# Shaping a minibinder for a stress-response A/B barrel protein

Our target is a stress-response A/B barrel domain-containing protein from Lasiosphaeriaceae.

Target sequence: MRKIQQRAAKRAAASVATGVMFYLMISNPRSLRTLPVTHAVMIQFNENATAWAIEDACNWMFSLQDSCRHPYSGRPYVSSIACGKDSSPERPEDGPTYVVVAEFETDGEKDYFIHKDPAHLEALREIEPLIEKATVLDYSSGLI

Starting binder: MTKEEKEEALEILEILKEGIQIAKEMIPFVFSDKEDQEEKIEFLDNIEKVLDKIEEKVKKIEPN

Computed backbone of the complex, before any changes:
């Protein structure tokens, strides 16, 4: 009996949240426009990073597209994620640069990814000791 | 107000507050503008304050 009452209460709370979100969407329709955000990180790995450790890091980054999820809906929210080695000829002396690029439909999804998502934070903690230098760029296409 | 009515009112208030909390966590995923998100969260925070005040008043009612 108590488990049935708790399930009914959770369904009711979800219905309240749905109604609140609907109200917020219709009360200011301009706020519903998506503005996709690209999160790009240029990485130089330190001397402790072997070639297979770097490959493993990229594979872990690829897996975040499936494992990073909305806290309530549980649906994946990373639109795309890419990891690769820079093939540009401009920096032969600095060692190889790698680039990780993640795309999101909203800035809020990007902020959650960076600051709160447990799958991403776990991956970062394991990969960070291999990083010598990282440069972060966040932008939306067309915003100058 | 009966004891059962008081308990039901407090349960409804708890459901409303839980729904508000869920909505606040959904806001960053639905709306893209940070200033707009903060305004919506503040609006919901104010609703929660009203619900808390109502809850305090209901708790003070002696059931018949």
């Amino acid at each position: 009996m108590r488990k049935i009452q708790q399930r009914a209460a959770k369904r009711a709370a979800a219905s309240v949240a749905t109604g609140v979100m609907f109200y917020l969407m219709i009360s200011n329709p301009r706020s519903l426009r998506t503005l996709p955000v690209t999160h790009a990180v240029m990485i130089q790995f330190n001397e402790n990073a072997t070639a297979w450790a770097i490959e493993d890091a990229c594979n872990w980054m690829f897996s975040l597209q499936d494992s990073c999820r909305h806290p309530y809906s549980g649906r994946p929210y990373v639109s795309s994620i890419a990891c690769g080695k820079d093939s540009s000829p401009e920096r032969p002396e600095d060692g190889p640069t790698y680039v990780v690029v993640a795309e999101f439909e909203t800035d809020g999804e990007k902020d959650y990814f960076i600051h709160k998502d447990p799958a991403h934070l776990e991956a970062l903690r394991e990969i960070e000791p291999l990083i010598e230098k990282a440069t972060v760029l966040d932008y939306s296409s067309g915003l100058i | 107000m009966t004891k059962e009515e008081k308990e039901e009112a407090l349960e409804i208030l708890e459901i409303l507050k839980e729904g508000i909390q869920i909505a606040k966590e959904m806001i960053p995923f639905v709306f893209s503008d940070k200033e707009d998100q903060e305004e919506k969260i503040e609006f919901l925070d104010n609703i929660e304050k009203v619900l808390d005040k109502i809850e305090e008043k209901v708790k003070k009612i002696e059931p018949n």

Every structure and binding effect we discuss is a computational prediction, with no experimental measurement behind it.

## The first helix and the loop beyond it

We begin with E25K and D36K. The binder's Glu25 hydrogen-bonds to target Tyr72, and its Asp36 to target Ser31. Under these changes, predicted binding is far worse than for the starting design, our baseline. The mutant cannot be placed reliably, perhaps because both lysines remove hydrogen-bond acceptors.

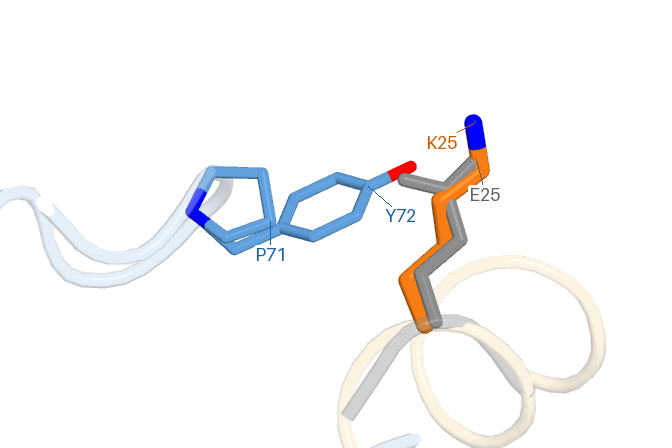
E25K overlaid on the baseline pose near target Pro71 and Tyr72, with the old side chain gray, the new one orange and target residues blue. In every panel, a dashed line is a polar contact in that particular model; only those that persist from model to model count as bonds in the text.

Next come G19M and E25I. Gly19 grazes target Ala13, Val16 and Ala17, while Glu25 bonds to target Tyr72. Affinity is estimated to be lower than the baseline's. Ile25 still touches that tyrosine, but its side chain cannot hydrogen-bond, and Met19 only brushes target Ala17. The binder shifts and its Ile15 loses contact; either change could be responsible.

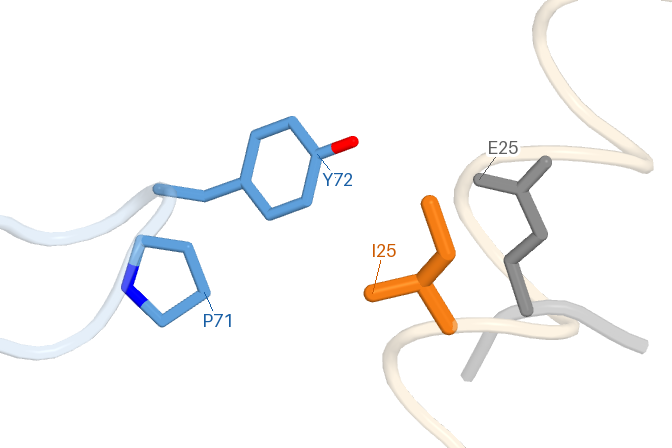
E25I beside target Pro71 and Tyr72.

Now take I27Y and F29T. Ile27 rests on target Met21 and Leu24, and Phe29 on target His70, Pro71, Glu109 and Tyr112. Seemingly, modelled affinity is far below the baseline's. No dependable arrangement emerges, and threonine may be too small to replace the ring.

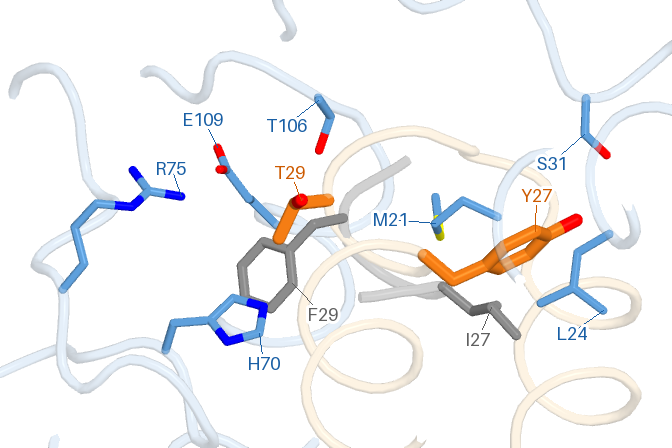
I27Y and F29T with target Met21, Leu24, His70 and Glu109.

G19A comes with F31D. Gly19 hardly reaches the target, whereas Phe31 nestles among target Met21, Leu24, Met25, Ser31 and Leu32. Computed binding seems far weaker than for the baseline. The placement is uncertain, but burying a carboxylate in this mostly greasy patch is probably costly.

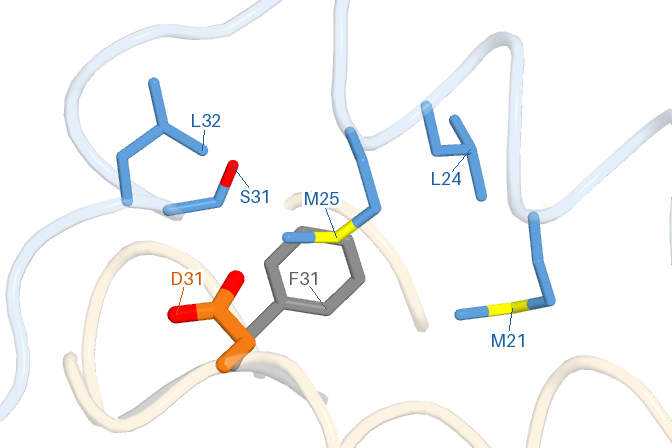
F31D among target Met21, Leu24, Met25 and Leu32.

M26I is paired with F29T. Met26 touches target Met21, and Phe29 the patch around target Pro71 and Tyr112. Under this pair, predicted binding is worse, with no clear docking position. Both Thr29 mutants lose ground, which casts suspicion on threonine without isolating it.

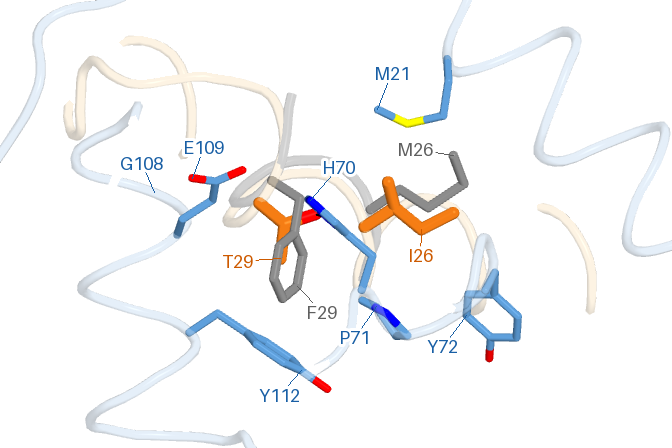
M26I and F29T near target Met21, Pro71 and Tyr112.

I20M and P28K alter two marginal contacts: Ile20 skims target Val16 and Val20, and Pro28 target Thr106 and Gly108. Estimated affinity is lower than the baseline's. The geometry is unresolved, and such faint original contacts do not explain the loss.

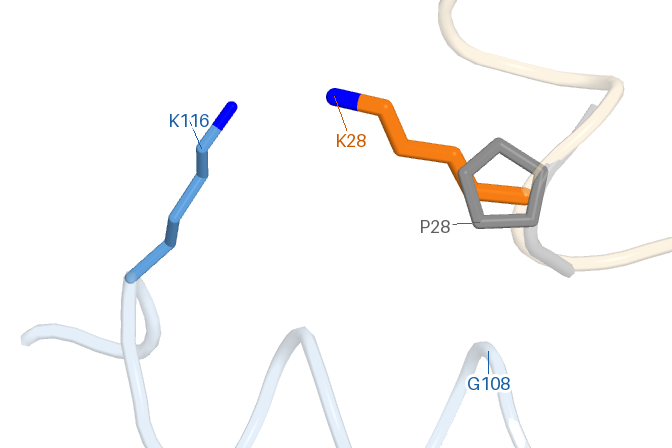
P28K near target Gly108 and Lys116.

Consider I22V with F29E. Ile22 lies against target Ala13, Ala17 and Tyr72, and Phe29's partners include target Glu109. This mutant's predicted affinity falls far below the baseline's. We have no trustworthy structure, though a glutamate would lose the ring's packing and might repel target Glu109.

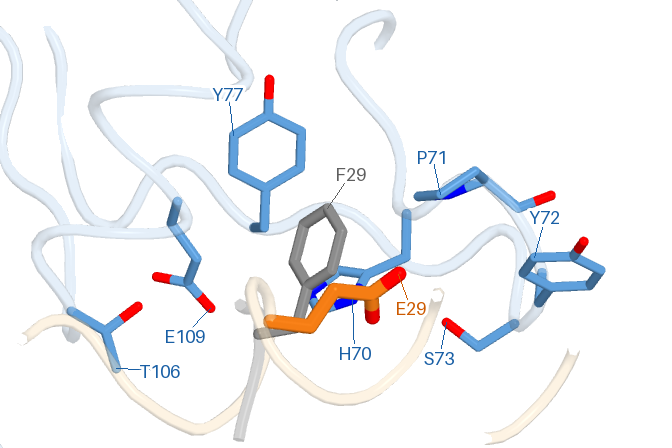
F29E overlaid on the baseline pose near target His70, Pro71 and Glu109.

I20M returns, now with F29Y. Ile20 only skims target Val16 and Val20, while Phe29 sits against target His70, Pro71, Glu109 and Tyr112. Computed binding seems stronger, and this mutant becomes the baseline. Met20 now presses on target Val20, and the backbones of binder Pro28, Val30 and Ser32 gain hydrogen bonds to target Arg33 or Ser31. Tyr29 itself merely brushes target Arg33, and binder Glu25 loses its bond to target Tyr72. The gain may therefore come from Met20 and the resettled backbone more than from the new ring's contacts.

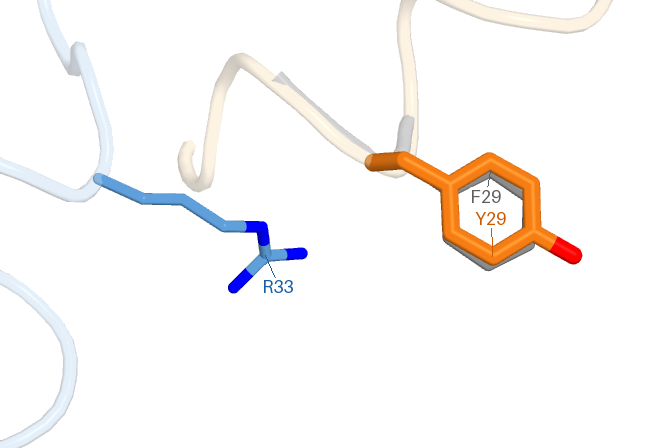
F29Y near target Arg33, with the old binder overlaid on the new pose.

## Contacts along the target's long helix

On this baseline we try G19A, V30D and D36Q. Gly19 sits near target Ala17, Val30 covers target Met21 and Met25, and Asp36 makes a salt bridge to target Arg30 and a hydrogen bond to target Ser31. Under these changes, predicted binding is far worse. No convincing fit appears; a charge against the methionines is one plausible cause.

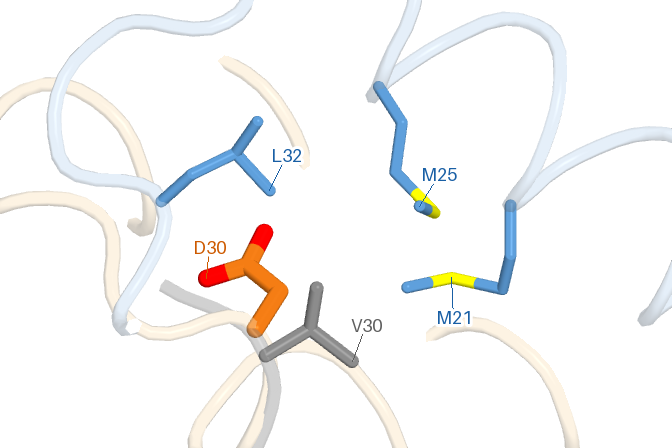
V30D overlaid on the baseline pose beside target Met21, Met25 and Leu32.

Next are I15R, I22V and V30T. Ile15 touches target Ala9, Ala12 and Ala13, Ile22 target Ala13 and Ala17, and Val30 target Met21 and Met25. Affinity is estimated to be higher than the baseline's, so all three carry forward. Arg15 retains target Ala12, Val22 meets target Ala17 and Pro71, and Thr30, shaped much like valine, keeps both methionines and the backbone bond to target Arg33. Binder Met26 also gains target Pro71, Tyr72 and Tyr112, which may explain the improvement.

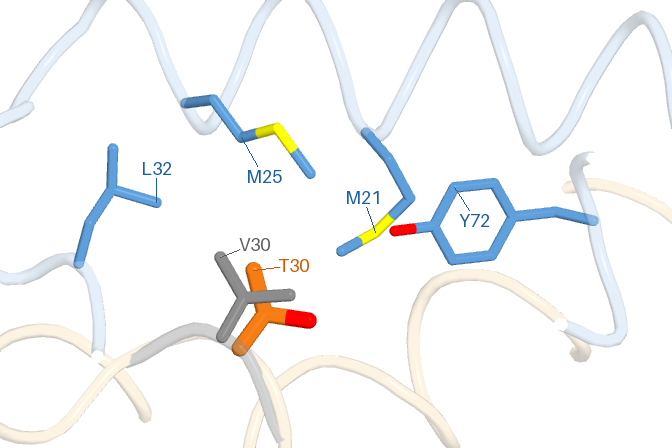
V30T beside target Met21 and Met25, with the old binder overlaid on the new pose.

Now we combine R15K, D33G and F43I. Arg15 touches target Ala12, Asp33's backbone bonds to target Ser31, and Phe43 leans on target Tyr23. Seemingly, modelled affinity is far lower than the new baseline's. With the placement in doubt, we can only suggest that glycine loosens the loop or isoleucine sacrifices aromatic packing.

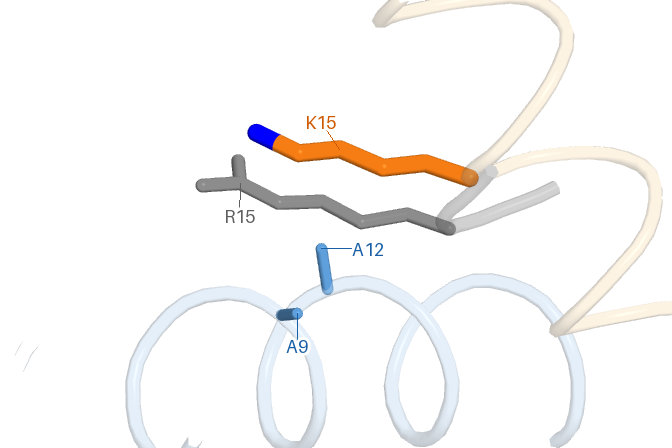
R15K near target Ala9 and Ala12.

What about A23K, Y29R and L44Y? Ala23 faces target Val20 and Met21, Tyr29 now lies against target Asp111, Tyr112 and Lys116, and Leu44 touches target Val20. Computed binding seems far weaker than for the baseline. The binder finds no definite seat, possibly because Lys23 brings a long, charged chain into a close hydrophobic contact.

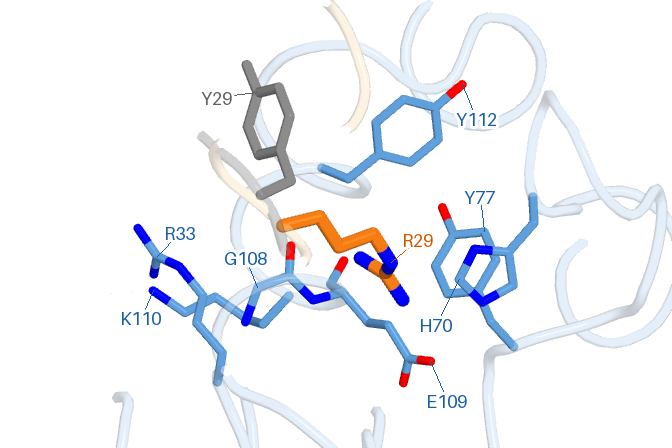
Y29R overlaid on the baseline pose near target Arg33, Glu109 and Tyr112.

## Around the loop and the second helix

P28Q and T30Y replace residues whose backbones bond to target Arg33; Thr30 also touches target Met21 and Met25. Under this pair, predicted binding is far worse. The complex is poorly defined. Tyrosine may be too bulky here, or losing proline may reshape the backbone.

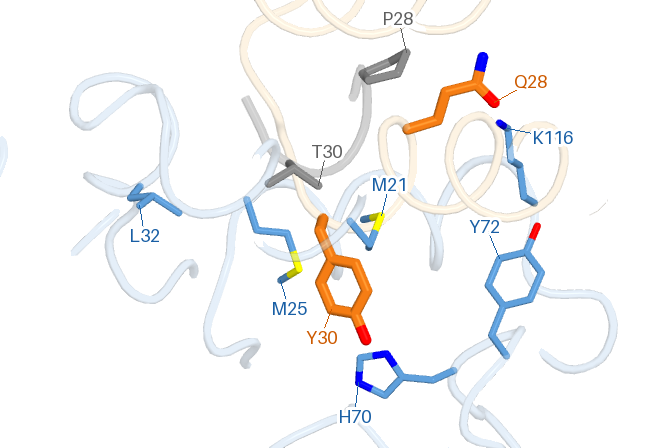
P28Q and T30Y with target Met21, Met25, Leu32 and Lys116.

We revisit G19A and D36Q, leaving Thr30 in place. Gly19 skirts target Ala13, Val16 and Ala17, while Asp36 now hydrogen-bonds to target Asn28 and Ser31. Estimated affinity is far below the baseline's, without a reliable orientation. So this pair appears damaging even without V30D: the added methyl may crowd the target helix, or glutamine may fit the polar site poorly.

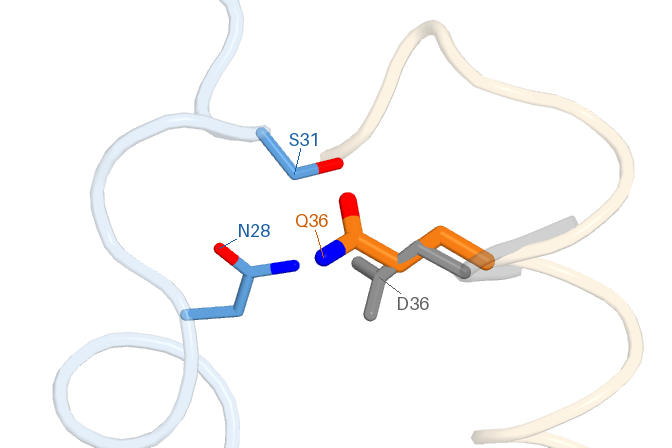
D36Q overlaid on the baseline pose beside target Asn28 and Ser31.

Then come S32A and K40E. Ser32 hydrogen-bonds to the backbone of target Ser31, while Lys40 lies across target Leu24 and bonds to target Ser27. Compared with the baseline, modelled affinity is apparently much lower. The docking is ambiguous, but neither new side chain can donate a hydrogen bond, which may matter.

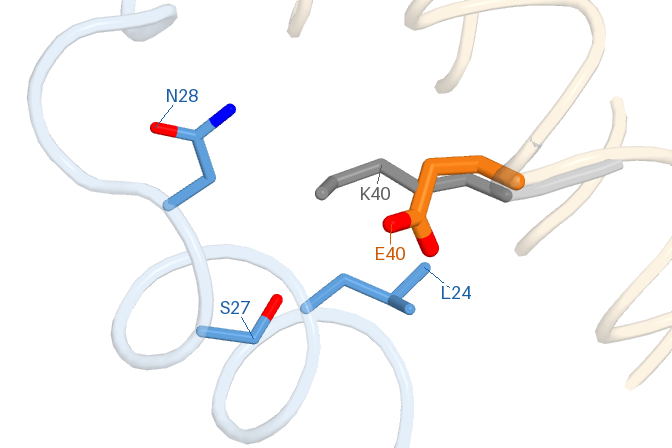
K40E overlaid on the baseline pose near target Leu24, Ser27 and Asn28.

## The packing faces of the helices

Take L16I, Y29P and F43Y. Leu16 touches target Val16, Tyr29 the patch around target Tyr112, and Phe43 target Tyr23. Predicted binding seems far weaker than for the baseline. No firm pose results. Proline is a likely suspect, since it removes the ring and can distort a helix.

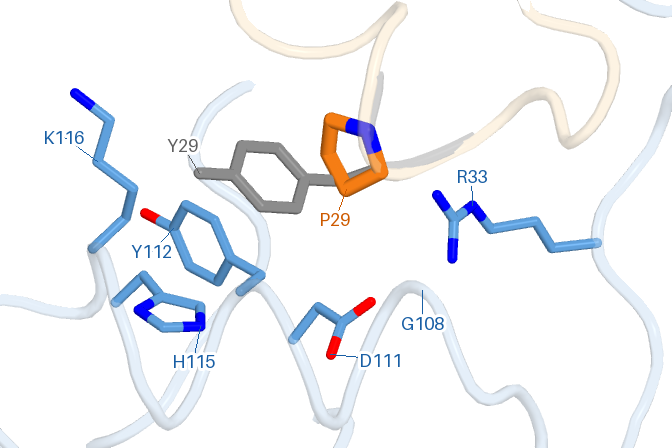
Y29P overlaid on the baseline pose near target Asp111, Tyr112 and Lys116.

R15Y comes with D36T. Arg15 rests on target Ala12, and Asp36 bonds to target Asn28 and Ser31. Under these changes, computed binding is far worse, and the binder's position is unclear. Threonine may fail to reproduce aspartate's hydrogen bonds, though we cannot rule out the tyrosine.

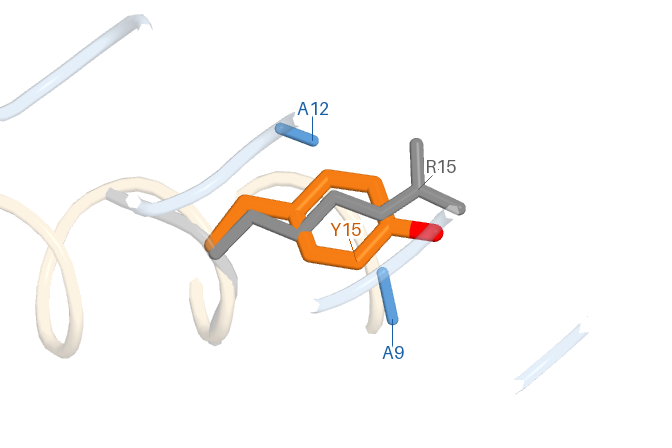
R15Y overlaid on the baseline pose near target Ala9 and Ala12.

Now consider L16V and A23V. Leu16 touches target Val16, and Ala23 target Val20 and Met21. Affinity is estimated to be higher than the baseline's, and we keep both changes. The binder's Val16 meets target Ala13, and its Val23 target Ala17 and Met21. Binder Met20 gains target Val16 and Ala17, and binder Val22 gains target Tyr72, although some other contacts go. Compact hydrophobic side chains plausibly let the helices mesh better.

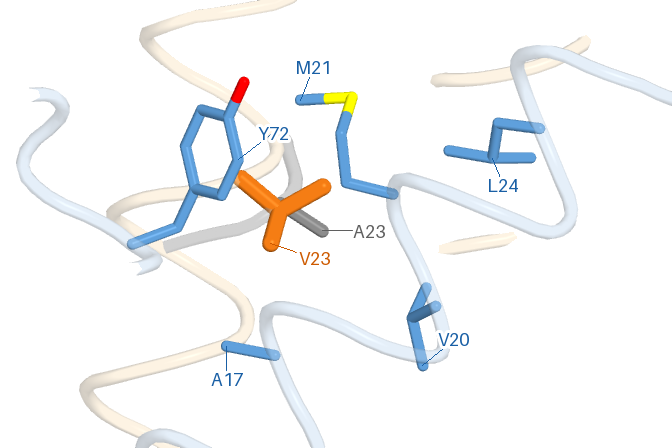
A23V among target Ala17, Val20 and Met21.

## The interface as a whole

That mutant is our best overall, with a confidently modelled interface and predicted binding far better than at the start. It carries I15R, L16V, I20M, I22V, A23V, F29Y and V30T.

Final binder: MTKEEKEEALEILERVKEGMQVVKEMIPYTFSDKEDQEEKIEFLDNIEKVLDKIEEKVKKIEPN

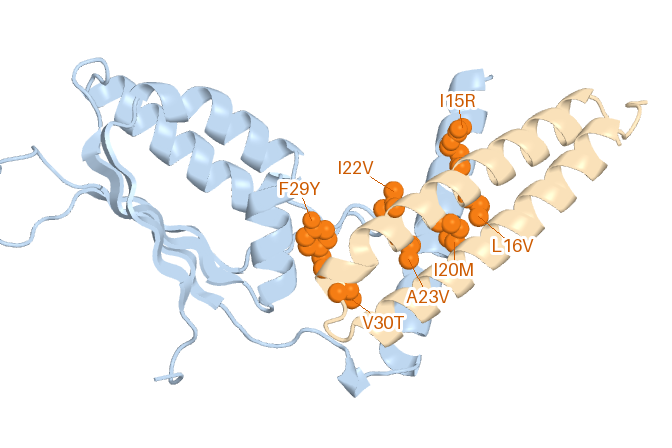
The final complex, with the target pale blue, the binder pale orange and side chains that differ from the start as orange spheres.

So what does this target want? The changes all come in groups, so preferences at single positions are inferences. Along the target helix from Ala13 to Met21, the predictions favor modest hydrophobic side chains on the binder: valines at 16 and 23 and methionine at 20, with Gly19 retained. Binder Val22 and Met26 cover target Pro71 and Tyr72, and an aromatic ring at binder position 29 lies against target Tyr112.

Farther along, they favor a small, uncharged residue at binder position 30, with hydrophobic Phe31, Phe43 and Leu44 around target Leu24. The binder's polar anchors are the backbone in and near its loop, bonding to target Ser31 and Arg33; Asp36, bonding to target Asn28 and Ser31; and Lys40, bonding to target Ser27.

The predictions argue against charge at binder positions 23, 30 and 31, a bulky ring at 30, a nonaromatic residue at 29, and replacing the hydrogen-bonding side chains of Ser32, Asp36 and Lys40.